Researcher: The target is a histidine kinase from Pseudorhodobacter sp. MZDSW-24AT, possibly one domain of it, and the residue that stands out at the site is a histidine on a helix, with acidic and greasy patches nearby. This is the target sequence: MIDWSRVQELKTEIGADDFFDVIDVFLQETDAVVARLPNLSDPQSLANDLHFLKGSALNLGFAELAEICQDGEKLMASGVEEMSAQAILDVYARSRRAFLGGIGILAA
The binder is a 71-residue minibinder, and it starts as: SAQAEFARRFAEQLLEILRRRSLRERGEAGLRRYDRQRRRAERRIAEIPPERLSFDAVLALFREARRALFD

The two are predicted to dock like this:
């Protein structure tokens, strides 16, 4: 689920001239964090990445990703050591596709 | 911290967007103005404690620098 009101707000705040370039940077950094989640063995590193992903998701309007990252962050804080990196990867892939479909073609 | 390191990388990439646009639109004078804004942004980033250095903080600094350069 994408918060399109947030996406429009972000576009207004950044400015149309730079919006897509900034989105590219957001997605590059978010892609990198998501890609390494399955390889993290350290609970603290995982918690830090979930916190980062939640912040990135909220900025991009990726509401579903933000929720699942917050849930994971809470589980790690409670001492639970189990969480599905695959669930986060799946939500991100769907969110990324929906987002790019909604704002058109961003490839440069 | 991992968050602070990501935020620093994000800041570097956003400032590069501003550098390229300043050069393209305003040439050497644009780069001099860009350098002033870059140094200001880097100083403000250094003043933020690592545990508070986030994407939101970096994005706010980018918006300020962008306004100063192009608005």
């Amino acid at each position: 689920m994408i918060d399109w009101s947030r996406v429009q707000e972000l576009k207004t705040e950044i400015g149309a001239d730079d919006f897509f370039d900034v989105i590219d940077v957001f997605l590059q950094e978010t892609d990198a964090v998501v890609a390494r989640l399955p390889n993290l063995s350290d609970p603290q590193s995982l918690a830090n990445d979930l916190h980062f992903l939640k912040g990135s998701a909220l900025n991009l309007g990726f509401a579903e990703l933000a929720e699942i990252c917050q849930d994971g962050e809470k589980l790690m804080a409670s001492g639970v050591e189990e969480m599905s990196a695959q669930a986060i990867l799946d939500v991100y892939a769907r969110s990324r596709r929906a987002f790019l479909g909604g704002i058109g073609i961003l490839a440069a | 911290s991992a968050q602070a390191e990501f935020a620093r990388r994000f800041a570097e990439q956003l400032l590069e967007i501003l550098r390229r646009r300043s050069l393209r639109e305003r040439g050497e004078a644009g780069l001099r103005r860009y350098d002033r804004q870059r140094r200001r942004a880097e100083r403000r980033i250094a003043e933020i404690p690592p545990e508070r250095l986030s994407f939101d903080a970096v994005l706010a600094l980018f918006r300020e620098a962008r306004r100063a350069l192009f608005d």
The histidine is H51. What faces it, and how firm is that knowledge?

Modeller: The binder's Q3 hydrogen-bonds to H51. The binder's helices 1 and 3 cover the site: helix 1 runs from H51 and F52 past V25 and F26 towards D17 and D18, and helix 3 lies alongside. Every structure here is computed, and every effect on binding is read from a prediction model's view of the interface; none of it is measured.

Researcher: Take the acidic end first. What do R21Q + R66N replace, and what follows?

Modeller: On helix 1, R21 forms salt bridges with the target's D17 and D18. On helix 3, R66 pairs with D18 and hydrogen-bonds to the backbone of I14. The variant is predicted to bind worse, so the starting design stays the running best. The model doesn't settle on a pose for it, so the new contacts can't be read. Losing two positive charges beside aspartates is a plausible reason, but the pair can't be split.

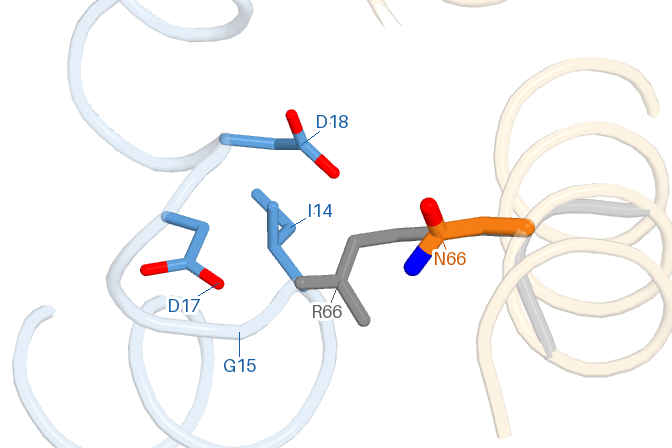
R66N laid onto the earlier design's pose, with the old side chain in gray, the new one in orange and the target's I14, G15, D17 and D18 in blue. The close-ups each come from a single predicted structure, whose polar contacts are dashed; the text counts only contacts that most of the models share.

Researcher: F55 is at the start of helix 3. What does it touch, and how does F55Q fare?

Modeller: F55 lies against the target's F26, F52 and S56. The replacement is predicted to be very helpful, and it becomes the running best. Q55 hydrogen-bonds to S56, to both its side chain and its backbone. Probably a polar side chain suits the serine better than a ring does.

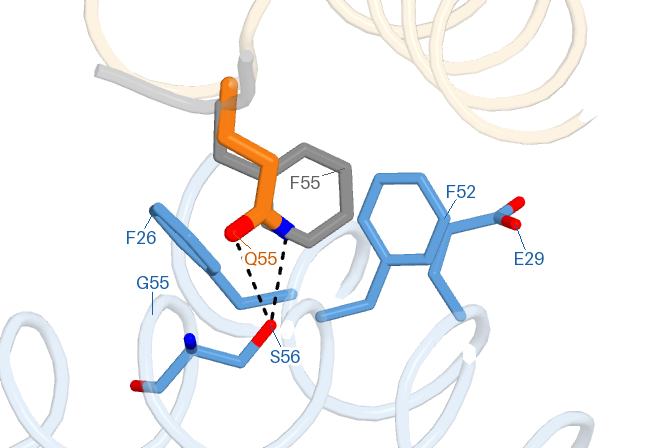
F55Q beside the target's F26, E29, F52, G55 and S56.

Researcher: F10 is also aromatic, in the middle of helix 1. What about F10V?

Modeller: F10 sits on the target's V25 and F26. With valine there, the design is predicted to bind far worse, and the running best is unchanged. V10 still meets F26 and also touches E29, but it loses V25. The likely reason is size: valine is smaller and has no ring to cover this greasy patch.

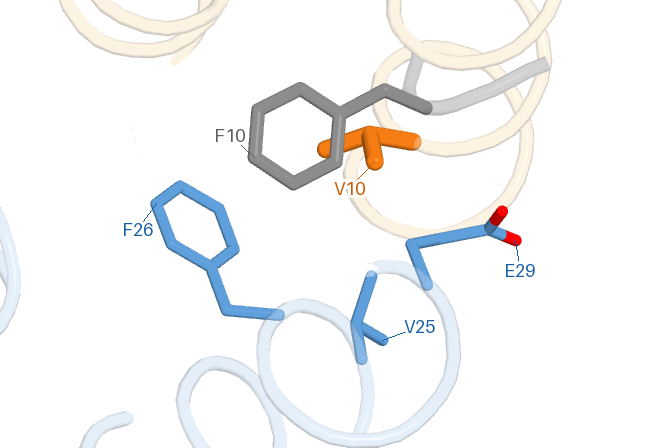
F10V beside the target's V25, F26 and E29.

Researcher: Next is Q3V + L59Y, one replacement on each helix. What do the old residues do?

Modeller: In the running best, Q3 makes only slight contact with H51, and L59 grazes L10, V22, F26 and N59. The pair is predicted to be harmful and isn't carried forward. Yet V3 now rests on N48 and F52, while Y59 reaches L10, I14 and F26 and hydrogen-bonds to E13. The contacts don't explain the loss, and neither replacement can be blamed alone.

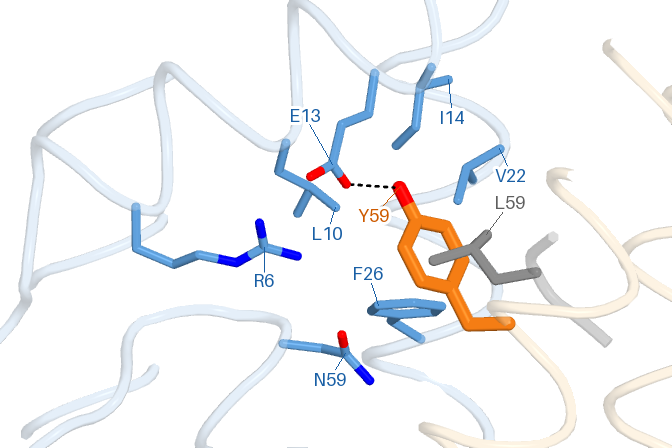
L59Y beside the target's R6, L10, E13, I14, V22, F26 and N59.

Researcher: And A2G + F6Y + I17L, all on helix 1?

Modeller: A2 is only loosely near N48, F6 lies on F52, and I17 touches D18, D21 and V22. Together the three are predicted to bind worse, so the running best holds. Y6 keeps F52 and adds hydrogen bonds to R36 and D49; L17 swaps D18 for V25; G2 stays at the fringe. Nothing in these contacts accounts for the result. Glycine tends to loosen helices, which may matter, but that is untested here.

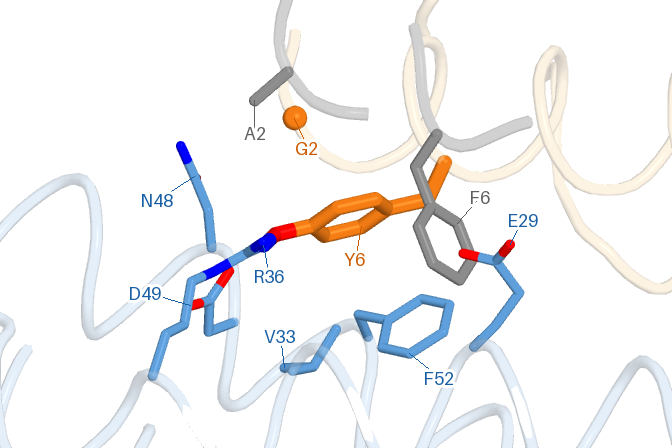
F6Y and A2G beside the target's E29, V33, R36, N48, D49 and F52.

Researcher: Q13 is one turn on from F10. What happens with Q13H?

Modeller: Q13 rests on V25 and hydrogen-bonds to E29. Histidine in its place is predicted to be very harmful, and the running best stays. H13 keeps both contacts, though elsewhere the binder's R63 loses its salt bridge with the target's E13. The local contacts don't explain so large a drop.

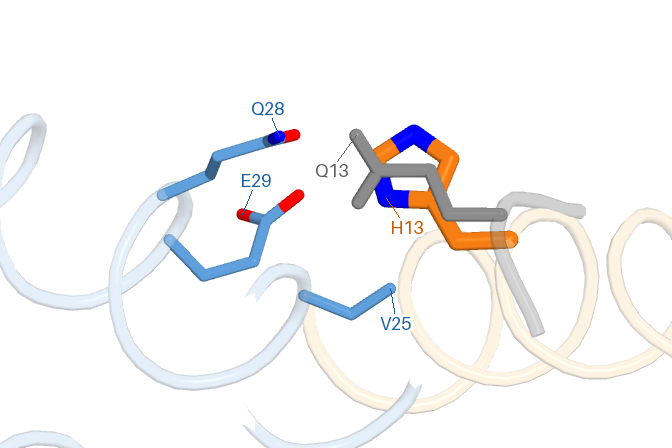
Q13H beside the target's V25, Q28 and E29.

Researcher: L18 seems to face away from most of the target. Does L18M matter?

Modeller: L18 has only a marginal contact, with D18. Even so, the variant is predicted to bind far worse, and it is set aside. M18 has no steady contact with the target, and Q13 loses its hydrogen bond to E29. The contacts give no clear reason.

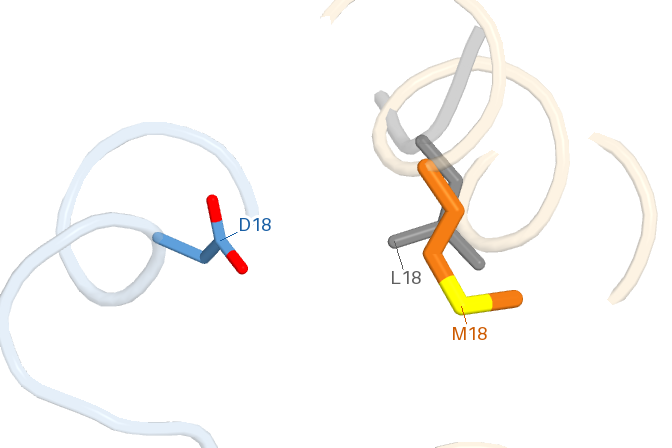
L18M beside the target's D18.

Researcher: What about A2I + R9S + F62H?

Modeller: A2 is at the edge near N48, R9 forms a salt bridge with E29, and F62, on helix 3, covers V22. The trio is predicted to be harmful, leaving the running best in place. I2 now lies against R36, but S9 hardly meets E29 and H62 hardly meets I14. The loss of a charge pair and a greasy contact may be the cause, though the three can't be separated.

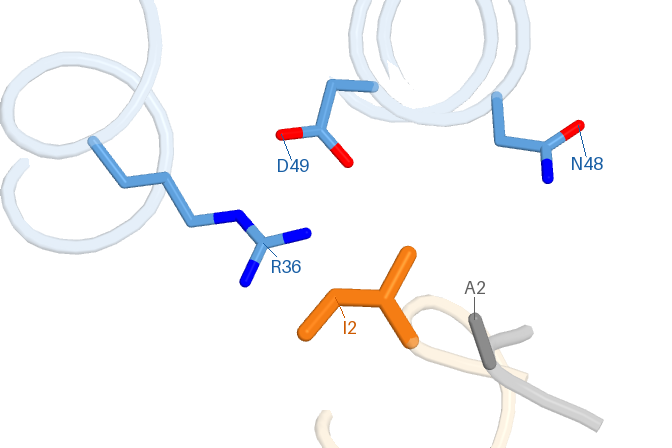
A2I beside the target's R36, N48 and D49.

Researcher: F10L + Q13R + I17K brings two positive charges to helix 1 and a different greasy side chain at 10. How does it do?

Modeller: The residues replaced are F10 on V25 and F26, Q13 on V25 and E29, and I17 on D18, D21 and V22. The prediction is far worse binding, so none of the three is kept. R13 forms a salt bridge with E29 and a hydrogen bond to Q28, K17 pairs with D21, and L10 still touches V25 and F26. As the new charges find acidic partners, the missing ring at 10 is a suspect, but only that.

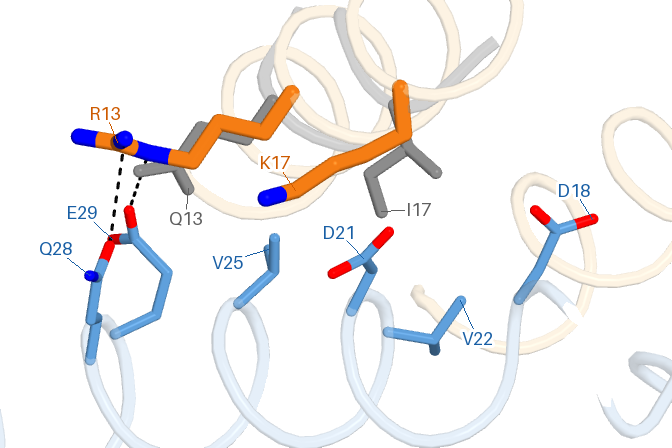
I17K and Q13R beside the target's D18, D21, V22, V25, Q28 and E29.

Researcher: And A2S + R9K + L18Y?

Modeller: A2 and L18 have only slight contacts, with N48 and D18, while R9 holds its salt bridge with E29. This variant is predicted to bind far worse, and the running best stands. K9 keeps the salt bridge, and S2 and Y18 remain marginal. Since the charge at 9 survives, the change at 18 may weigh more, as L18M is also harmful by prediction, but this variant can't prove it.

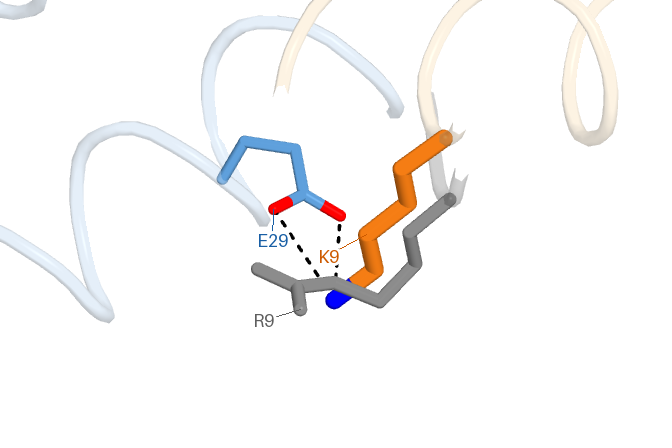
R9K beside the target's E29.

Researcher: Q13R + R21E adds one positive charge and reverses another. What comes of it?

Modeller: Q13 touches V25 and E29, and R21 pairs with D17 and D18. The outcome is predicted to be very harmful, with no change to the running best. R13 rests on V25 and hydrogen-bonds to Q28, while E21 sits close to D18 with the same charge. Repulsion there is the likely reason.

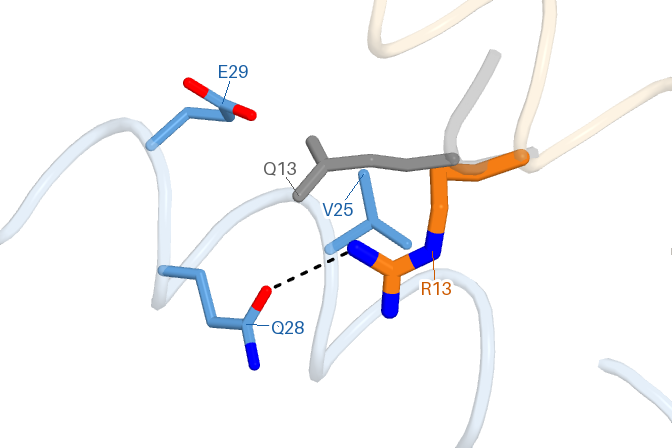
Q13R beside the target's V25, Q28 and E29.

Researcher: Now A2V + F6Y + Q13R. What is being exchanged, and does it help?

Modeller: A2 barely reaches N48, F6 lies on F52, and Q13 contacts V25 and E29. The combination is predicted to bind better and becomes the running best, with all three replacements carried forward. Y6 keeps F52 and hydrogen-bonds to R36 and D49. R13 touches V25, hydrogen-bonds to Q28 and forms a salt bridge with E29. V2 has no steady contact. The added polar and charged contacts plausibly help, but the credit can't be divided.

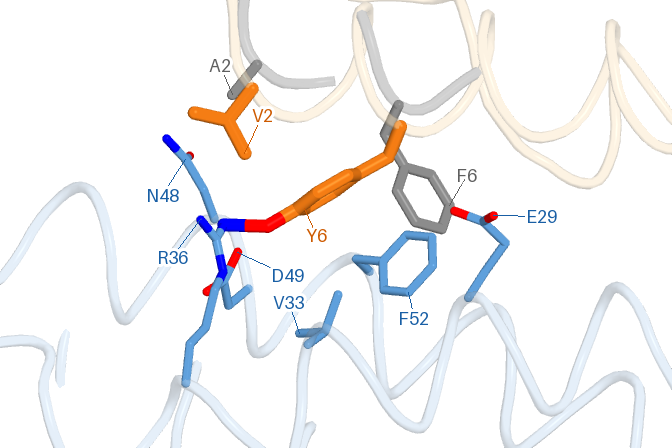
F6Y and A2V beside the target's E29, V33, R36, N48, D49 and F52.

Researcher: From there, what about F10H + D56S + L59Y?

Modeller: F10 covers V25 and F26, D56 hydrogen-bonds to N59, and L59 sits on F26. The three together are predicted to bind far worse, and the running best is kept. H10 hydrogen-bonds to E29 and touches F26 but loses V25. S56 only grazes N59, and Y59 spreads over L10, E13, I14 and F26. A more polar ring at 10 may suit the greasy patch poorly, though the other two changes cloud that reading.

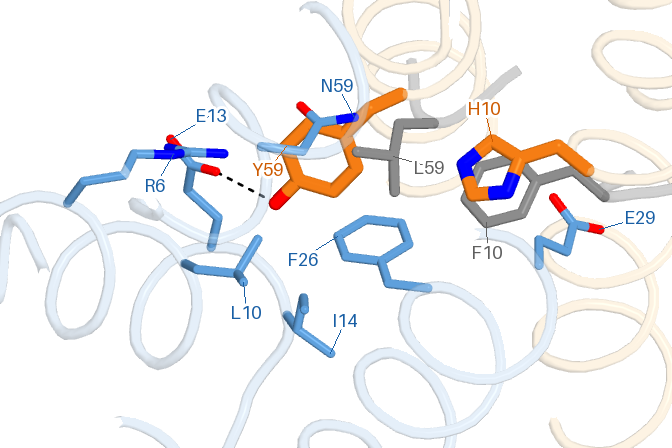
L59Y and F10H beside the target's R6, L10, E13, I14, F26, E29 and N59.

Researcher: D56S + R66S puts two serines on helix 3. What do they take over?

Modeller: D56 hydrogen-bonds to N59. R66 forms a salt bridge with D18 and hydrogen-bonds to the backbone of I14. The pair is predicted to be helpful, and this variant is the new running best. S56 keeps a hydrogen bond to N59, and S66 makes one to D18. So short polar side chains can serve both places, but why they should beat a salt bridge isn't clear from the contacts.

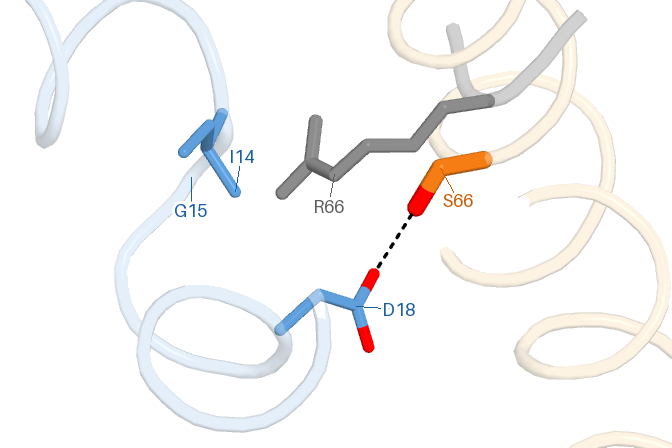
R66S beside the target's I14, G15 and D18.

Researcher: With tyrosine now at position 6, what does Y6T do?

Modeller: Y6 hydrogen-bonds to R36 and D49 and lies against F52. The replacement alone is predicted to make binding far worse, so Y6 stays. T6 still touches F52 but has neither hydrogen bond. Threonine is probably too small to do the tyrosine's work.

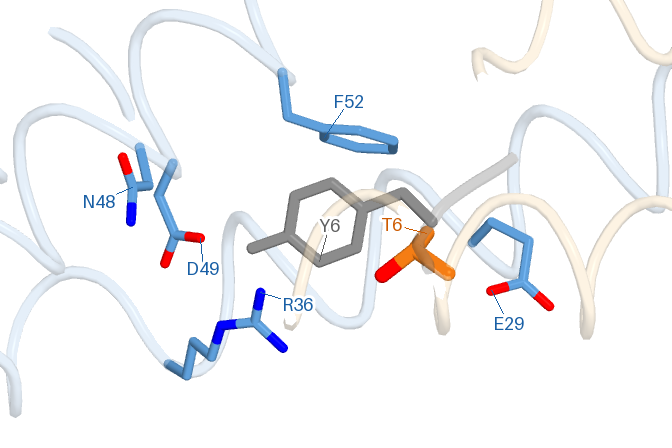
Y6T beside the target's E29, R36, N48, D49 and F52.

Researcher: I17K + R40L + S54D spans helix 1, helix 2 and a loop. Which of these meet the target?

Modeller: Only I17, which rests on D21 and V22; R40 and S54 have no steady contact. The variant is predicted to bind better, and it takes over as the running best with all three replacements. K17 forms a salt bridge with D24 and touches D21 and V25, while L40 and D54 still miss the target. A positive charge among aspartates is a sensible reason, but any part played by the other two is unknown.

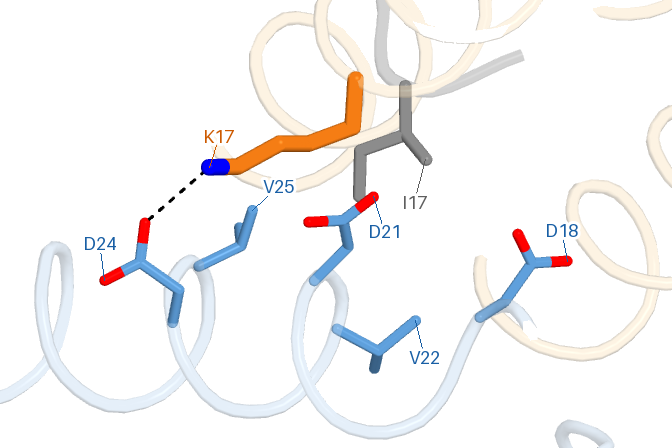
I17K beside the target's D18, D21, V22, D24 and V25.

Researcher: What if two greasy residues change shape, as in F10L + L59F?

Modeller: F10 sits on V25 and F26, and L59 on F26. This pair is predicted to be very harmful and is dropped. L10 keeps only F26, and F59 moves to L10 and I14 of the target, leaving F26. Poorer cover of V25 and F26 is the likely cause, shared between the two in unknown parts.

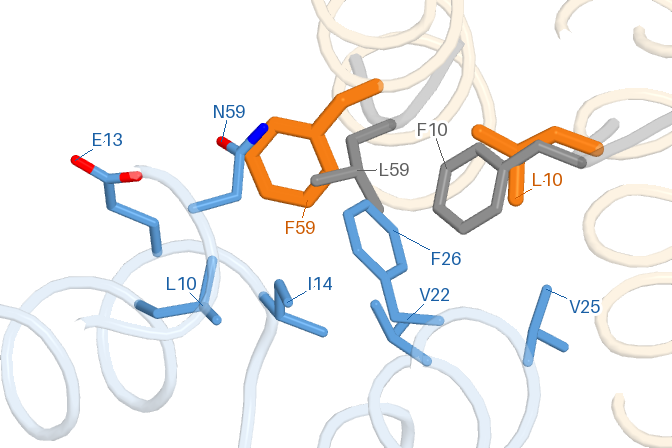
L59F and F10L beside the target's L10, E13, I14, V22, V25, F26 and N59.

Researcher: And R13K + K17S + L18I?

Modeller: R13 touches V25 and Q28 and pairs with E29, K17 pairs with D24, and L18 has no steady contact. The variant is predicted to bind far worse, leaving the running best as it is. K13 retains the salt bridge but not Q28, S17 merely grazes D21, and I18 remains out of contact. Losing the charge at 17 probably hurts, though the replacement at 18 could also contribute.

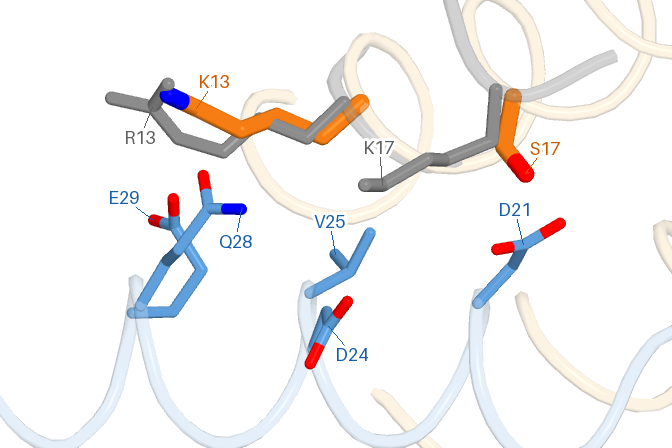
R13K and K17S beside the target's D21, D24, V25, Q28 and E29.

Researcher: What about Y6E + Q55A?

Modeller: Y6 hydrogen-bonds to R36 and D49 and rests on F52; Q55 touches F26, F52 and S56 and hydrogen-bonds to N59. Together the replacements are predicted to be very harmful, and neither is adopted. E6 pairs with R36 but sits near D49, which has the same charge, and A55 barely reaches F26 and N59. Repulsion at 6 and lost contact at 55 both fit, in unknown shares.

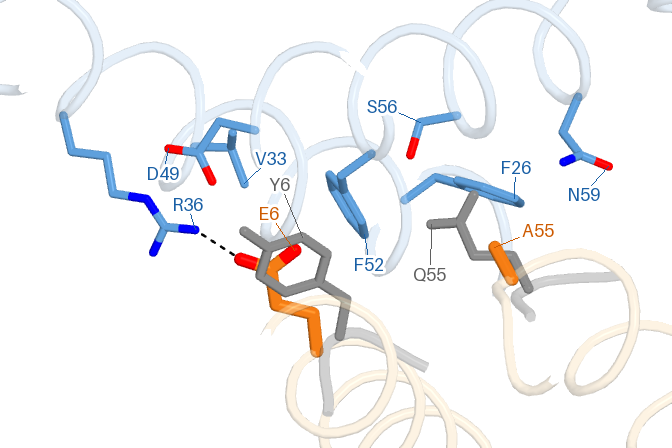
Y6E and Q55A beside the target's F26, V33, R36, D49, F52, S56 and N59.

Researcher: So which design stands at the end, and how does it compare with the start?

Modeller: It is the variant that gained I17K + R40L + S54D, on top of F55Q, A2V + F6Y + Q13R and D56S + R66S. It is predicted to bind far better than the starting design, and its modelled interface is confident. Its sequence is: SVQAEYARRFAERLLEKLRRRSLRERGEAGLRRYDRQRRLAERRIAEIPPERLDQSAVLALFREASRALFD

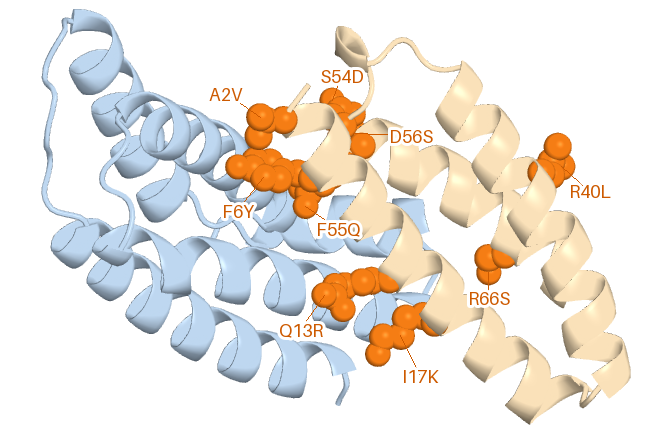
The whole final complex, with the target in pale blue, the binder in pale orange and the side chains that differ from the start as orange spheres.

Researcher: What, then, does this target want from a binder?

Modeller: The predictions favor a greasy centre with charged and polar contacts around it. Phenylalanine at 10 covers V25 and F26: valine alone is far worse, and leucine and histidine appear only in losing combinations. L59 and F62 belong to the same greasy surface, and every variant that changes either one loses, always with other changes present.

Around that centre, the target's acids favor positive charge. R9 and R13 face E29, K17 faces D24, and R21 faces D17 and D18. Glutamate at 21 looks especially unwise beside D18. The support for arginine at 13 and lysine at 17 comes from combinations, and both also occur in variants that lose.

Near H51, position 6 wants tyrosine, which meets F52, R36 and D49 together; threonine alone is far worse. At 55, glutamine clearly beats phenylalanine, while 56 and 66 accept serine, a result that rests on the pair.

Researcher: And what should be avoided?

Modeller: Shrinking F10 or Y6, placing negative charge near the aspartates, and assuming that a residue with little contact is free to change. L18 hardly meets the target, yet methionine there is predicted to be far worse, for reasons the contacts don't show. Nor do more contacts guarantee a gain: tyrosine at 59 adds several, and both variants that carry it lose.